Variants of a minibinder against a Sulfuricurvum nitrogenase-associated protein

The target is a nitrogenase-associated protein from Sulfuricurvum.

Target sequence: MIKLVVFYEKPFCAANAKQKQILRASGCTIIERNLLEHDLDKETLRTFMGEKKVTDWFNPAAPAIKNGEISPDTLNEEAAMELLMSNPILIRRPLMVIGSEKLCGFDADKVSEVLERYVEPMPKINCMEKGCLEKRSE

Starting binder sequence: NPDFNKMTKDELELYAYKLIIKLMDLIEAHDQGSRALDQAIKFLVAVKKAKTKAQLIAIIKELQQKIREEAAQ

Predicted structure:
Amino acid sequence: MIKLVVFYEKPFCAANAKQKQILRASGCTIIERNLLEHDLDKETLRTFMGEKKVTDWFNPAAPAIKNGEISPDTLNEEAAMELLMSNPILIRRPLMVIGSEKLCGFDADKVSEVLERYVEPMPKINCMEKGCLEKRSE
Amino acid sequence: NPDFNKMTKDELELYAYKLIIKLMDLIEAHDQGSRALDQAIKFLVAVKKAKTKAQLIAIIKELQQKIREEAAQ
């Protein structure tokens, strides 16, 4: 089974290139998109952030963050999203879609977890998890 | 169009993924990046859930129709 990943990157970013190599070695095929030019609306961008706190939405290496011009820890969600929409360079990279899961940033443990769920059709897990719905006698 | 009935399940999956990319590209040409993503997720989920070649062929035909509609805009 081919695993398809939509990968929003900064073009020519060495870290994003290494992350794509890791995904390809895991059997993924990658749809590359330019994060700096992609016309995602605010609602869609918000879905990538999930339950992350606002400070984790931002690229800590961005010059405006490093030099203190922007302090993400002072922002509510609305103000943070407006900044990210207006300045895509501030967005923590990459944004990814793996299966139906939207992710912000490259966390190897989280990525591995999502890839395992994506490969295994549903469940060898107990009733306290999603597998309960498929493991009951049908 | 290839003869889908002569293709393996894996070949059909790859063909569907190529069509998903093409559909995304067409929708994004209209500056509708969020709609492009929503359509891609819909079809990626459908391909993942497909258990038979017949189901994959149906998905491919739906993708081809969506591509024609998008190209006509």
């Amino acid at each position: 089974m081919i695993k398809l990943v939509v990968f929003y990157e900064k073009p020519f970013c060495a870290a994003n290139a290494k992350q794509k190599q890791i995904l390809r070695a895991s059997g993924c095929t990658i749809i590359e998109r330019n994060l700096l030019e992609h016309d995602l609306d605010k609602e869609t961008l918000r879905t990538f952030m999930g339950e992350k706190k606002v400070t984790d939405w931002f690229n800590p290496a961005a010059p405006a963050i490093k030099n203190g011009e922007i302090s993400p820890d002072t922002l509510n969600e609305e103000a943070a999203m407006e900044l990210l929409m207006s300045n895509p360079i501030l967005i923590r990279r990459p944004l990814m879609v793996i299966g139906s899961e939207k992710l912000c940033g490259f966390d190897a443990d989280k990525v591995s977890e999502v890839l395992e769920r994506y490969v295994e059709p549903m469940p060898k897990i107990n009733c306290m998890e999603k597998g309960c719905l498929e493991k009951r006698s049908e | 169009n290839p003869d889908f009935n002569k293709m393996t399940k894996d070949e059909l999956e790859l063909y569907a993924y190529k069509l998903i990319i093409k559909l995304m590209d067409l929708i994004e040409a209209h500056d509708q990046g969020s709609r492009a993503l929503d359509q891609a997720i819909k079809f990626l989920v459908a391909v993942k859930k497909a258990k038979t070649k017949a189901q994959l062929i149906a998905i491919i035909k739906e993708l081809q129709q969506k591509i024609r509609e998008e190209a006509a805009q």

Every structure and binding outcome here comes from computation, and none has been measured.

Q: In the starting binder, our first reference, I21 on helix 1 rests against target I31. Would I21E make a stronger or weaker predicted binder?

A: Weaker. The variant cannot be placed reliably on the target. Swapping a hydrophobic contact for a charge may be costly in this sequence context.

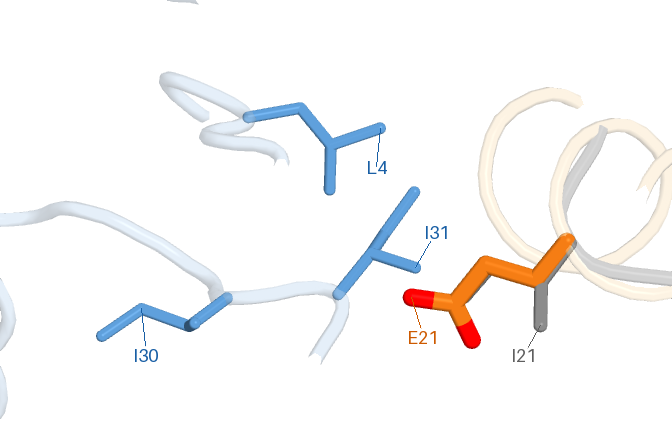
I21E laid onto the reference pose near target L4, I30 and I31, with the old side chain gray, the new one orange and target residues blue. Dashes in these pictures mark polar contacts in a single prediction; the text counts only contacts that most of the models share.

Q: Binder S34, on helix 2, hydrogen-bonds to target T44 and to the backbone and side chain of D41, and also packs against T44. Is S34D expected to bind better or worse than the reference?

A: Worse, and its position is uncertain. Aspartate lacks serine's hydroxyl donor and probably repels target D41.

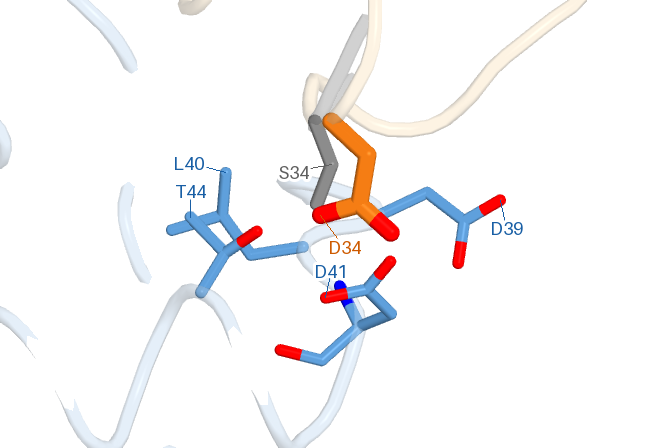
S34D laid onto the reference pose, with target D39, L40, D41 and T44.

Q: Would S34G, at that same hydrogen-bonding serine, strengthen the modelled grip?

A: No, it weakens the modelled grip, and no clear binding arrangement emerges. Glycine adds no charge, which suggests that the serine hydroxyl itself matters.

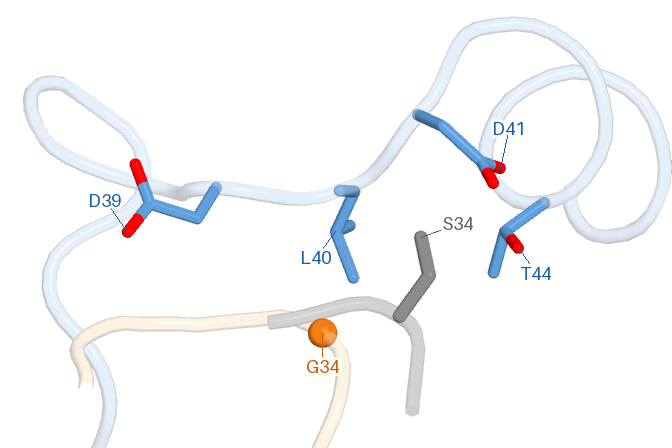
S34G beside target D39, L40, D41 and T44.

Q: Binder L37, on helix 2, packs against target F48 and V97. Is L37R predicted to be beneficial, detrimental or neutral?

A: Detrimental. The model offers no dependable placement, but a long, charged side chain is likely a poor match for this hydrophobic patch.

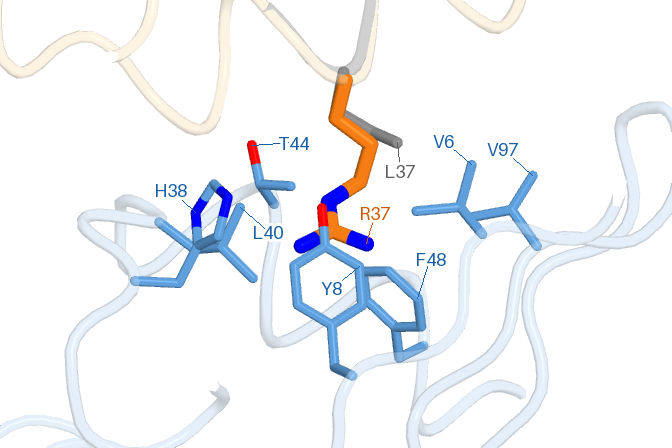
L37R laid onto the reference pose, with target residues including V6, F48 and V97.

Q: Binder E13, on helix 1, only grazes target M1 and I2. What does E13L do to predicted affinity?

A: It leaves it about the same, so the reference stands. The variant's placement is uncertain, giving no evidence that leucine makes a useful hydrophobic contact.

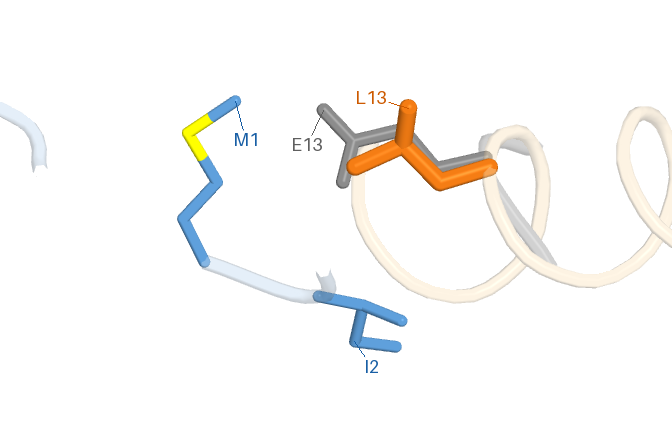
E13L beside target M1 and I2.

Q: Binder D31, in the loop between helices 1 and 2, lightly brushes target D39. Where does D31G stand against the reference in predicted binding?

A: Ahead, and it becomes the reference. Contact with target D39 remains marginal, so the contacts do not explain the gain. Glycine may ease the turn or relieve repulsion between the two aspartates.

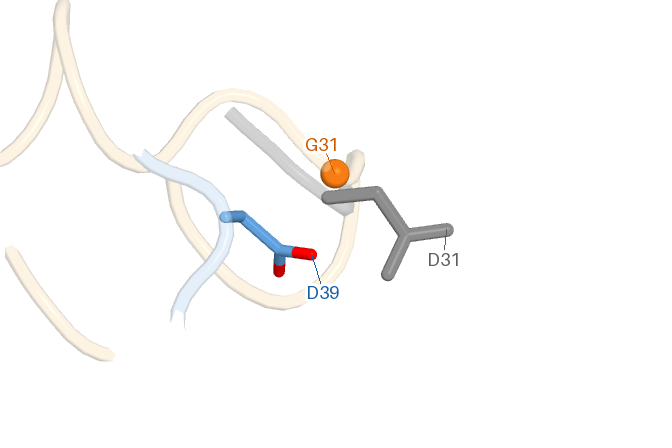
D31G beside target D39.

Q: Binder I21 rests on target I31, while binder V45, on helix 2, hardly reaches target S100. Would I21E with V45T make a stronger or weaker predicted binder?

A: Much stronger, and both mutations join the reference. E21 keeps the packing against target I31 and adds a salt bridge to R33, while T45 has no consistent contact. Binder D10 and E13 gain contacts with target I2, and packing against target T44 and S100 is lost.

The salt bridge is a plausible contributor, yet I21E alone does worse in the starting binder. Its effect may depend on D31G or V45T, and neither new mutation can take sole credit.

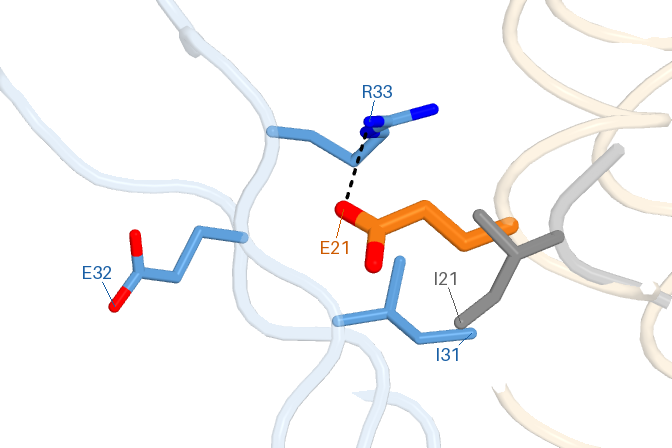
I21E beside target I31, E32 and R33.

Q: Binder L37 still lies against target F48 and V97. Is L37R expected to bind better or worse than this new reference?

A: Far worse. The binder adopts a different pose, with R37 against target I2. Arginine loses in both backgrounds, which suggests that the original patch needs a nonpolar partner.

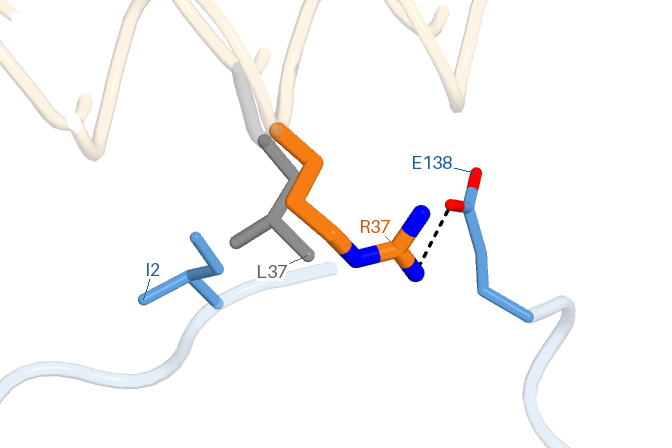
L37R with the old binder laid onto the new pose, near target I2 and E138.

Q: Binder D25, on helix 1, forms a salt bridge with target R33, and binder S34 hydrogen-bonds to target D41 and T44. Would D25T with S34E strengthen the modelled grip?

A: No, the modelled grip is far weaker, with no trustworthy pose. Threonine cannot form the salt bridge, and glutamate would bring negative charge near target D41. Either or both could be responsible.

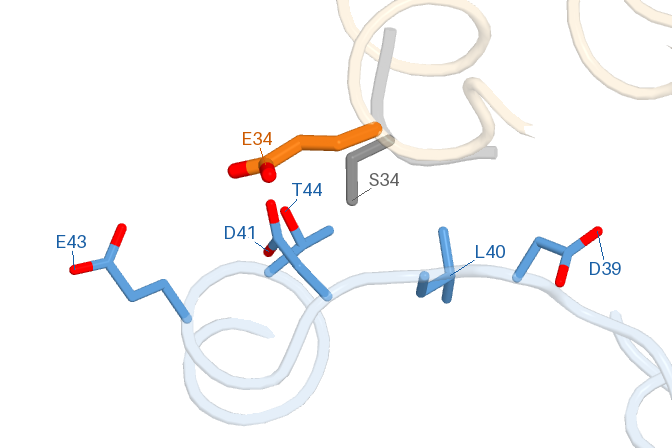
S34E laid onto the reference pose, with target residues including D41, E43 and T44.

Q: Binder I20, on helix 1, makes only slight contact with target L4 and I31. Which predicted label fits I20Y: beneficial, detrimental or neutral?

A: Strongly detrimental. The variant finds no convincing placement, perhaps because the aromatic ring is too bulky to fit between the helix and the target's strands.

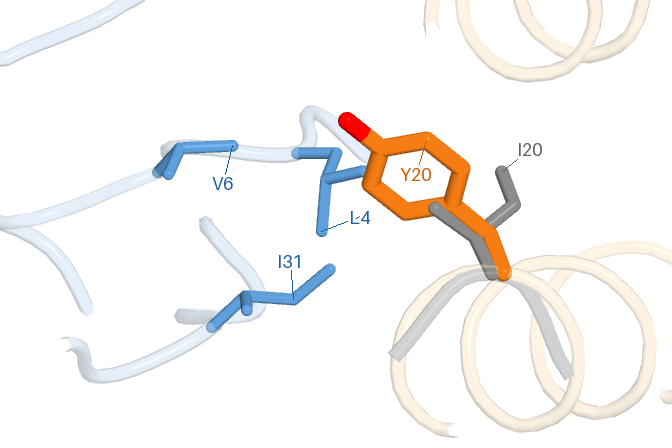
I20Y laid onto the reference pose, with target L4, V6 and I31.

Q: Binder G33, on helix 2, shares a backbone-to-backbone hydrogen bond with target D39. What does G33T do to predicted affinity?

A: It reduces it sharply and leaves the pose unresolved. The two backbones probably need a close approach, which glycine allows and branched threonine obstructs.

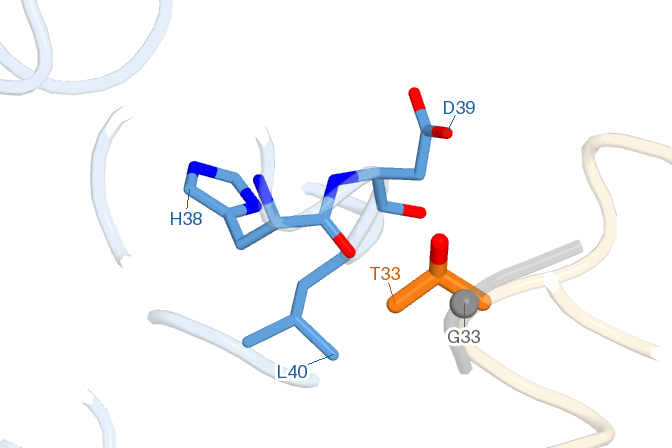
G33T laid onto the reference pose, with target H38, D39 and L40.

Q: Binder I20 skims target L4 and I31, and binder G31 skims target D39. Where does I20H with G31D stand in predicted binding?

A: Far behind the reference, with no reliable structure to inspect. G31D undoes an earlier gain, and histidine would put a polar ring beside hydrophobic residues. Their shares of the loss cannot be separated.

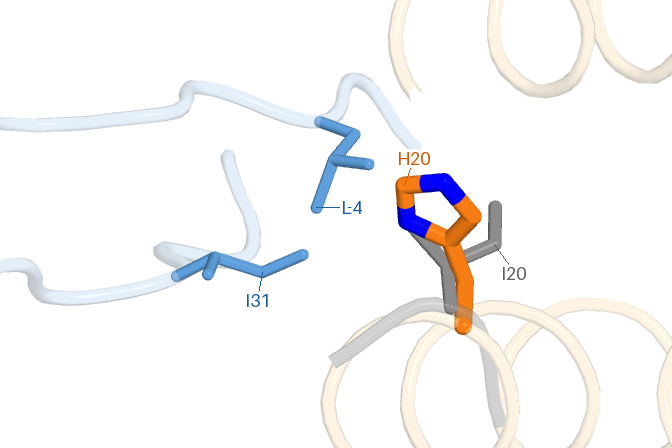
I20H laid onto the reference pose, with target L4 and I31.

Q: Binder D25 pairs with target R33, and binder L44, on helix 2, packs against target L4 and G99. Would D25E with L44V make a stronger or weaker predicted binder?

A: Much weaker. The pose changes: E25 loses the salt bridge and only brushes target M1 and K3, while V44 just reaches target L4 and I31. Both mutations preserve chemical character, so length or shape may matter at either site.

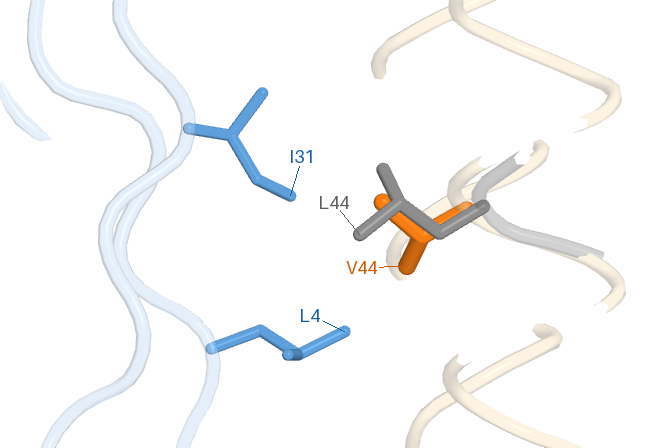
L44V with the old binder laid onto the new pose, near target L4 and I31.

Q: Binder Y17, on helix 1, packs against target I2 and L4 and hydrogen-bonds to the I2 backbone. Is Y17V expected to bind better or worse than the reference?

A: Better, and it becomes the reference. V17 gives up the hydrogen bond and sits against target L4 and I31. Binder E13, L44 and V47 gain packing against target I2, I31 and L4 respectively, while binder D10 and M24 lose packing and E13 loses its hydrogen bond. The smaller side chain may let the helices settle more comfortably onto the strands.

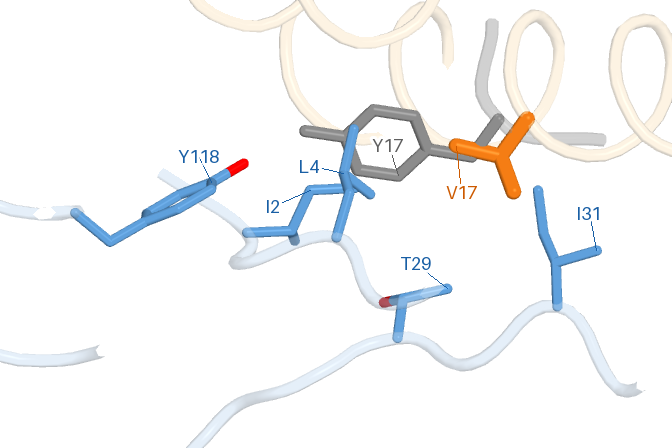
Y17V among target I2, L4, T29, I31 and Y118.

Q: Binder E28, on helix 1, lies against target R33 and forms a salt bridge with it. Would E28H strengthen the modelled grip?

A: No, predicted binding stays roughly where it is, and the reference keeps E28. Histidine instead hydrogen-bonds to the backbone of target E37. That may offset the lost bridge, especially with binder E21 and D25 still available to target R33.

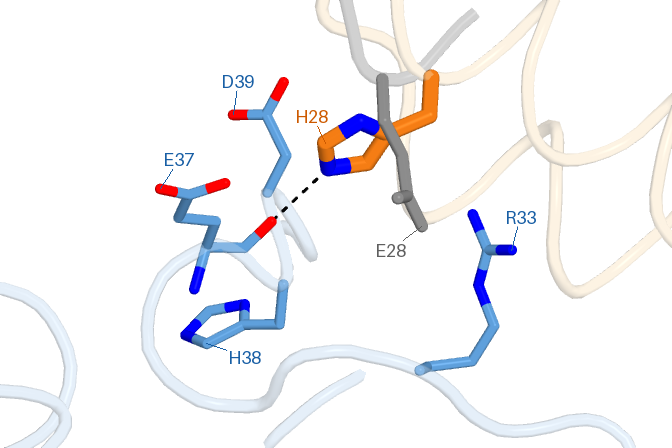
E28H beside target R33, E37, H38 and D39.

Q: Binder V17 sits against target L4 and I31. Is V17I predicted to be beneficial, detrimental or neutral?

A: Strongly detrimental. Isoleucine reaches target I2 and T29 as well as L4 and I31, but binder V47 loses its contact with target L4. Valine outranks both isoleucine and tyrosine, so extra bulk here may disturb the fit nearby even as it touches more of the target.

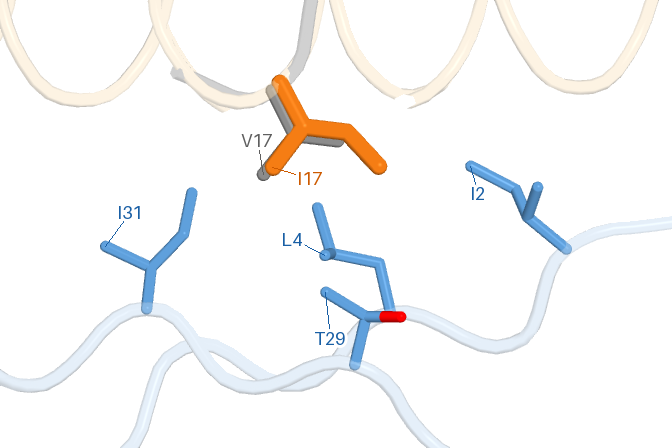
V17I among target I2, L4, T29 and I31.

Q: Binder K48, on helix 2, leans on target Y118. What does K48E do to predicted affinity?

A: It leaves it essentially alone, so K48 stays. Glutamate packs against target L4 and Y118 and hydrogen-bonds to Y118 and the L4 backbone. The cost of taking a carboxylate out of water may cancel those gains.

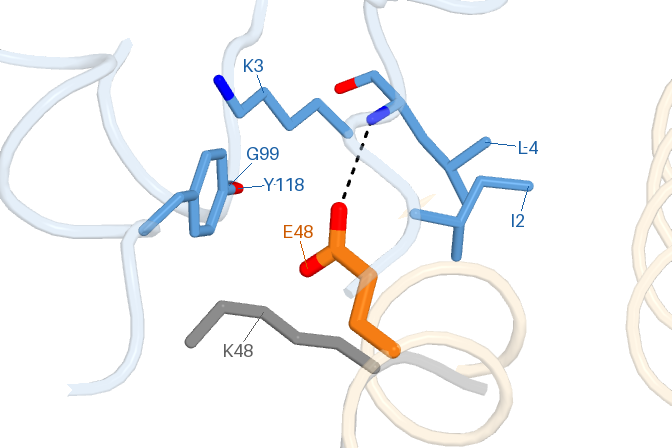
K48E beside target residues including K3, L4 and Y118.

Q: Binder L44 now packs against target L4 and I31. Where does L44S stand against the reference in predicted binding?

A: Ahead, and it becomes the reference. Serine keeps only the target L4 contact. Binder M24 regains target I31, binder L37 reaches target V6, and binder E13 again hydrogen-bonds to the target I2 backbone, although binder V47 leaves L4. Less bulk may let neighbouring residues fit better. The earlier L44V is no clean test of this idea, because it comes with D25E and with Y17 still present.

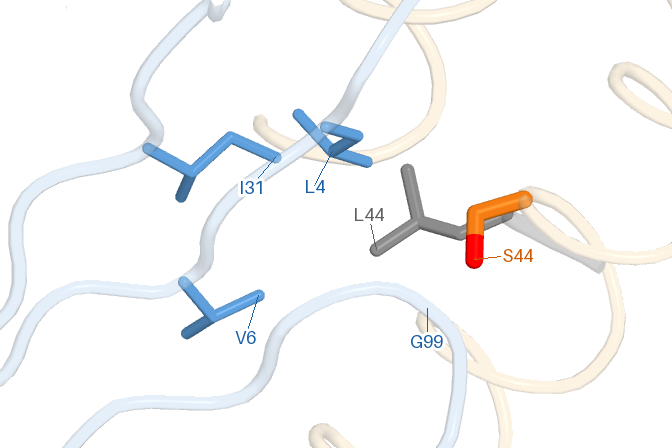
L44S among target L4, V6, I31 and G99.

Q: Binder L14, on helix 1, is in faint contact with target I2 and T29. Would L14M make a stronger or weaker predicted binder?

A: Neither; it is comparable, and the reference keeps L14. Methionine packs against both target residues, but the cost of ordering its flexible side chain may absorb the benefit.

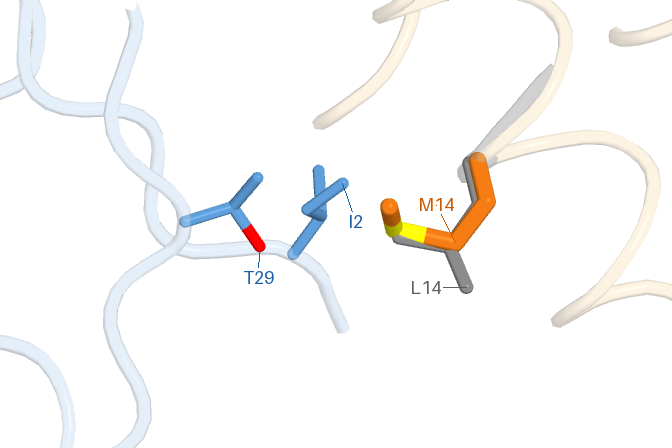
L14M beside target I2 and T29.

The best design overall carries Y17V, I21E, D31G, L44S and V45T. Its predicted binding is far better than that of the starting binder, and its interface is modelled with confidence.

Final binder sequence: NPDFNKMTKDELELYAVKLIEKLMDLIEAHGQGSRALDQAIKFSTAVKKAKTKAQLIAIIKELQQKIREEAAQ

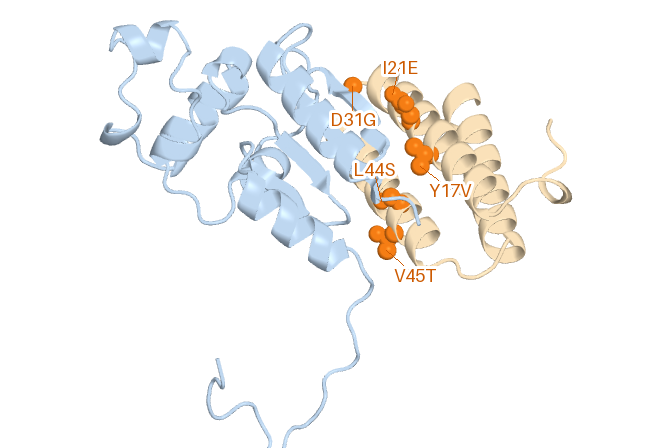
The whole final complex, with the target pale blue, the binder pale orange and the side chains that differ from the start as orange spheres.

The predictions favor a binder that covers the target's hydrophobic strands without crowding them. Binder V17, I20 and M24 meet target I31, binder V17 and S44 meet target L4, and binder L37 and I41 meet target V97, with L37 also covering V6 and F48. Valine is preferred at binder position 17, isoleucine at 20, leucine at 37 and a small serine at 44.

Around that patch, they favor acidic binder residues facing target R33, namely E21, D25 and the more replaceable E28. Near the target loop at D39 to D41, they favor glycine at binder positions 31 and 33, and a serine at 34 whose hydroxyl can bond to target D41 and T44.

The predictions argue against larger side chains at binder positions 17, 20 and 33, arginine at 37, and an acid or glycine at 34. The mutations tried at 13, 14, 28 and 48 make little difference, even where they add contacts, so overall fit appears to matter more than how much any one residue touches.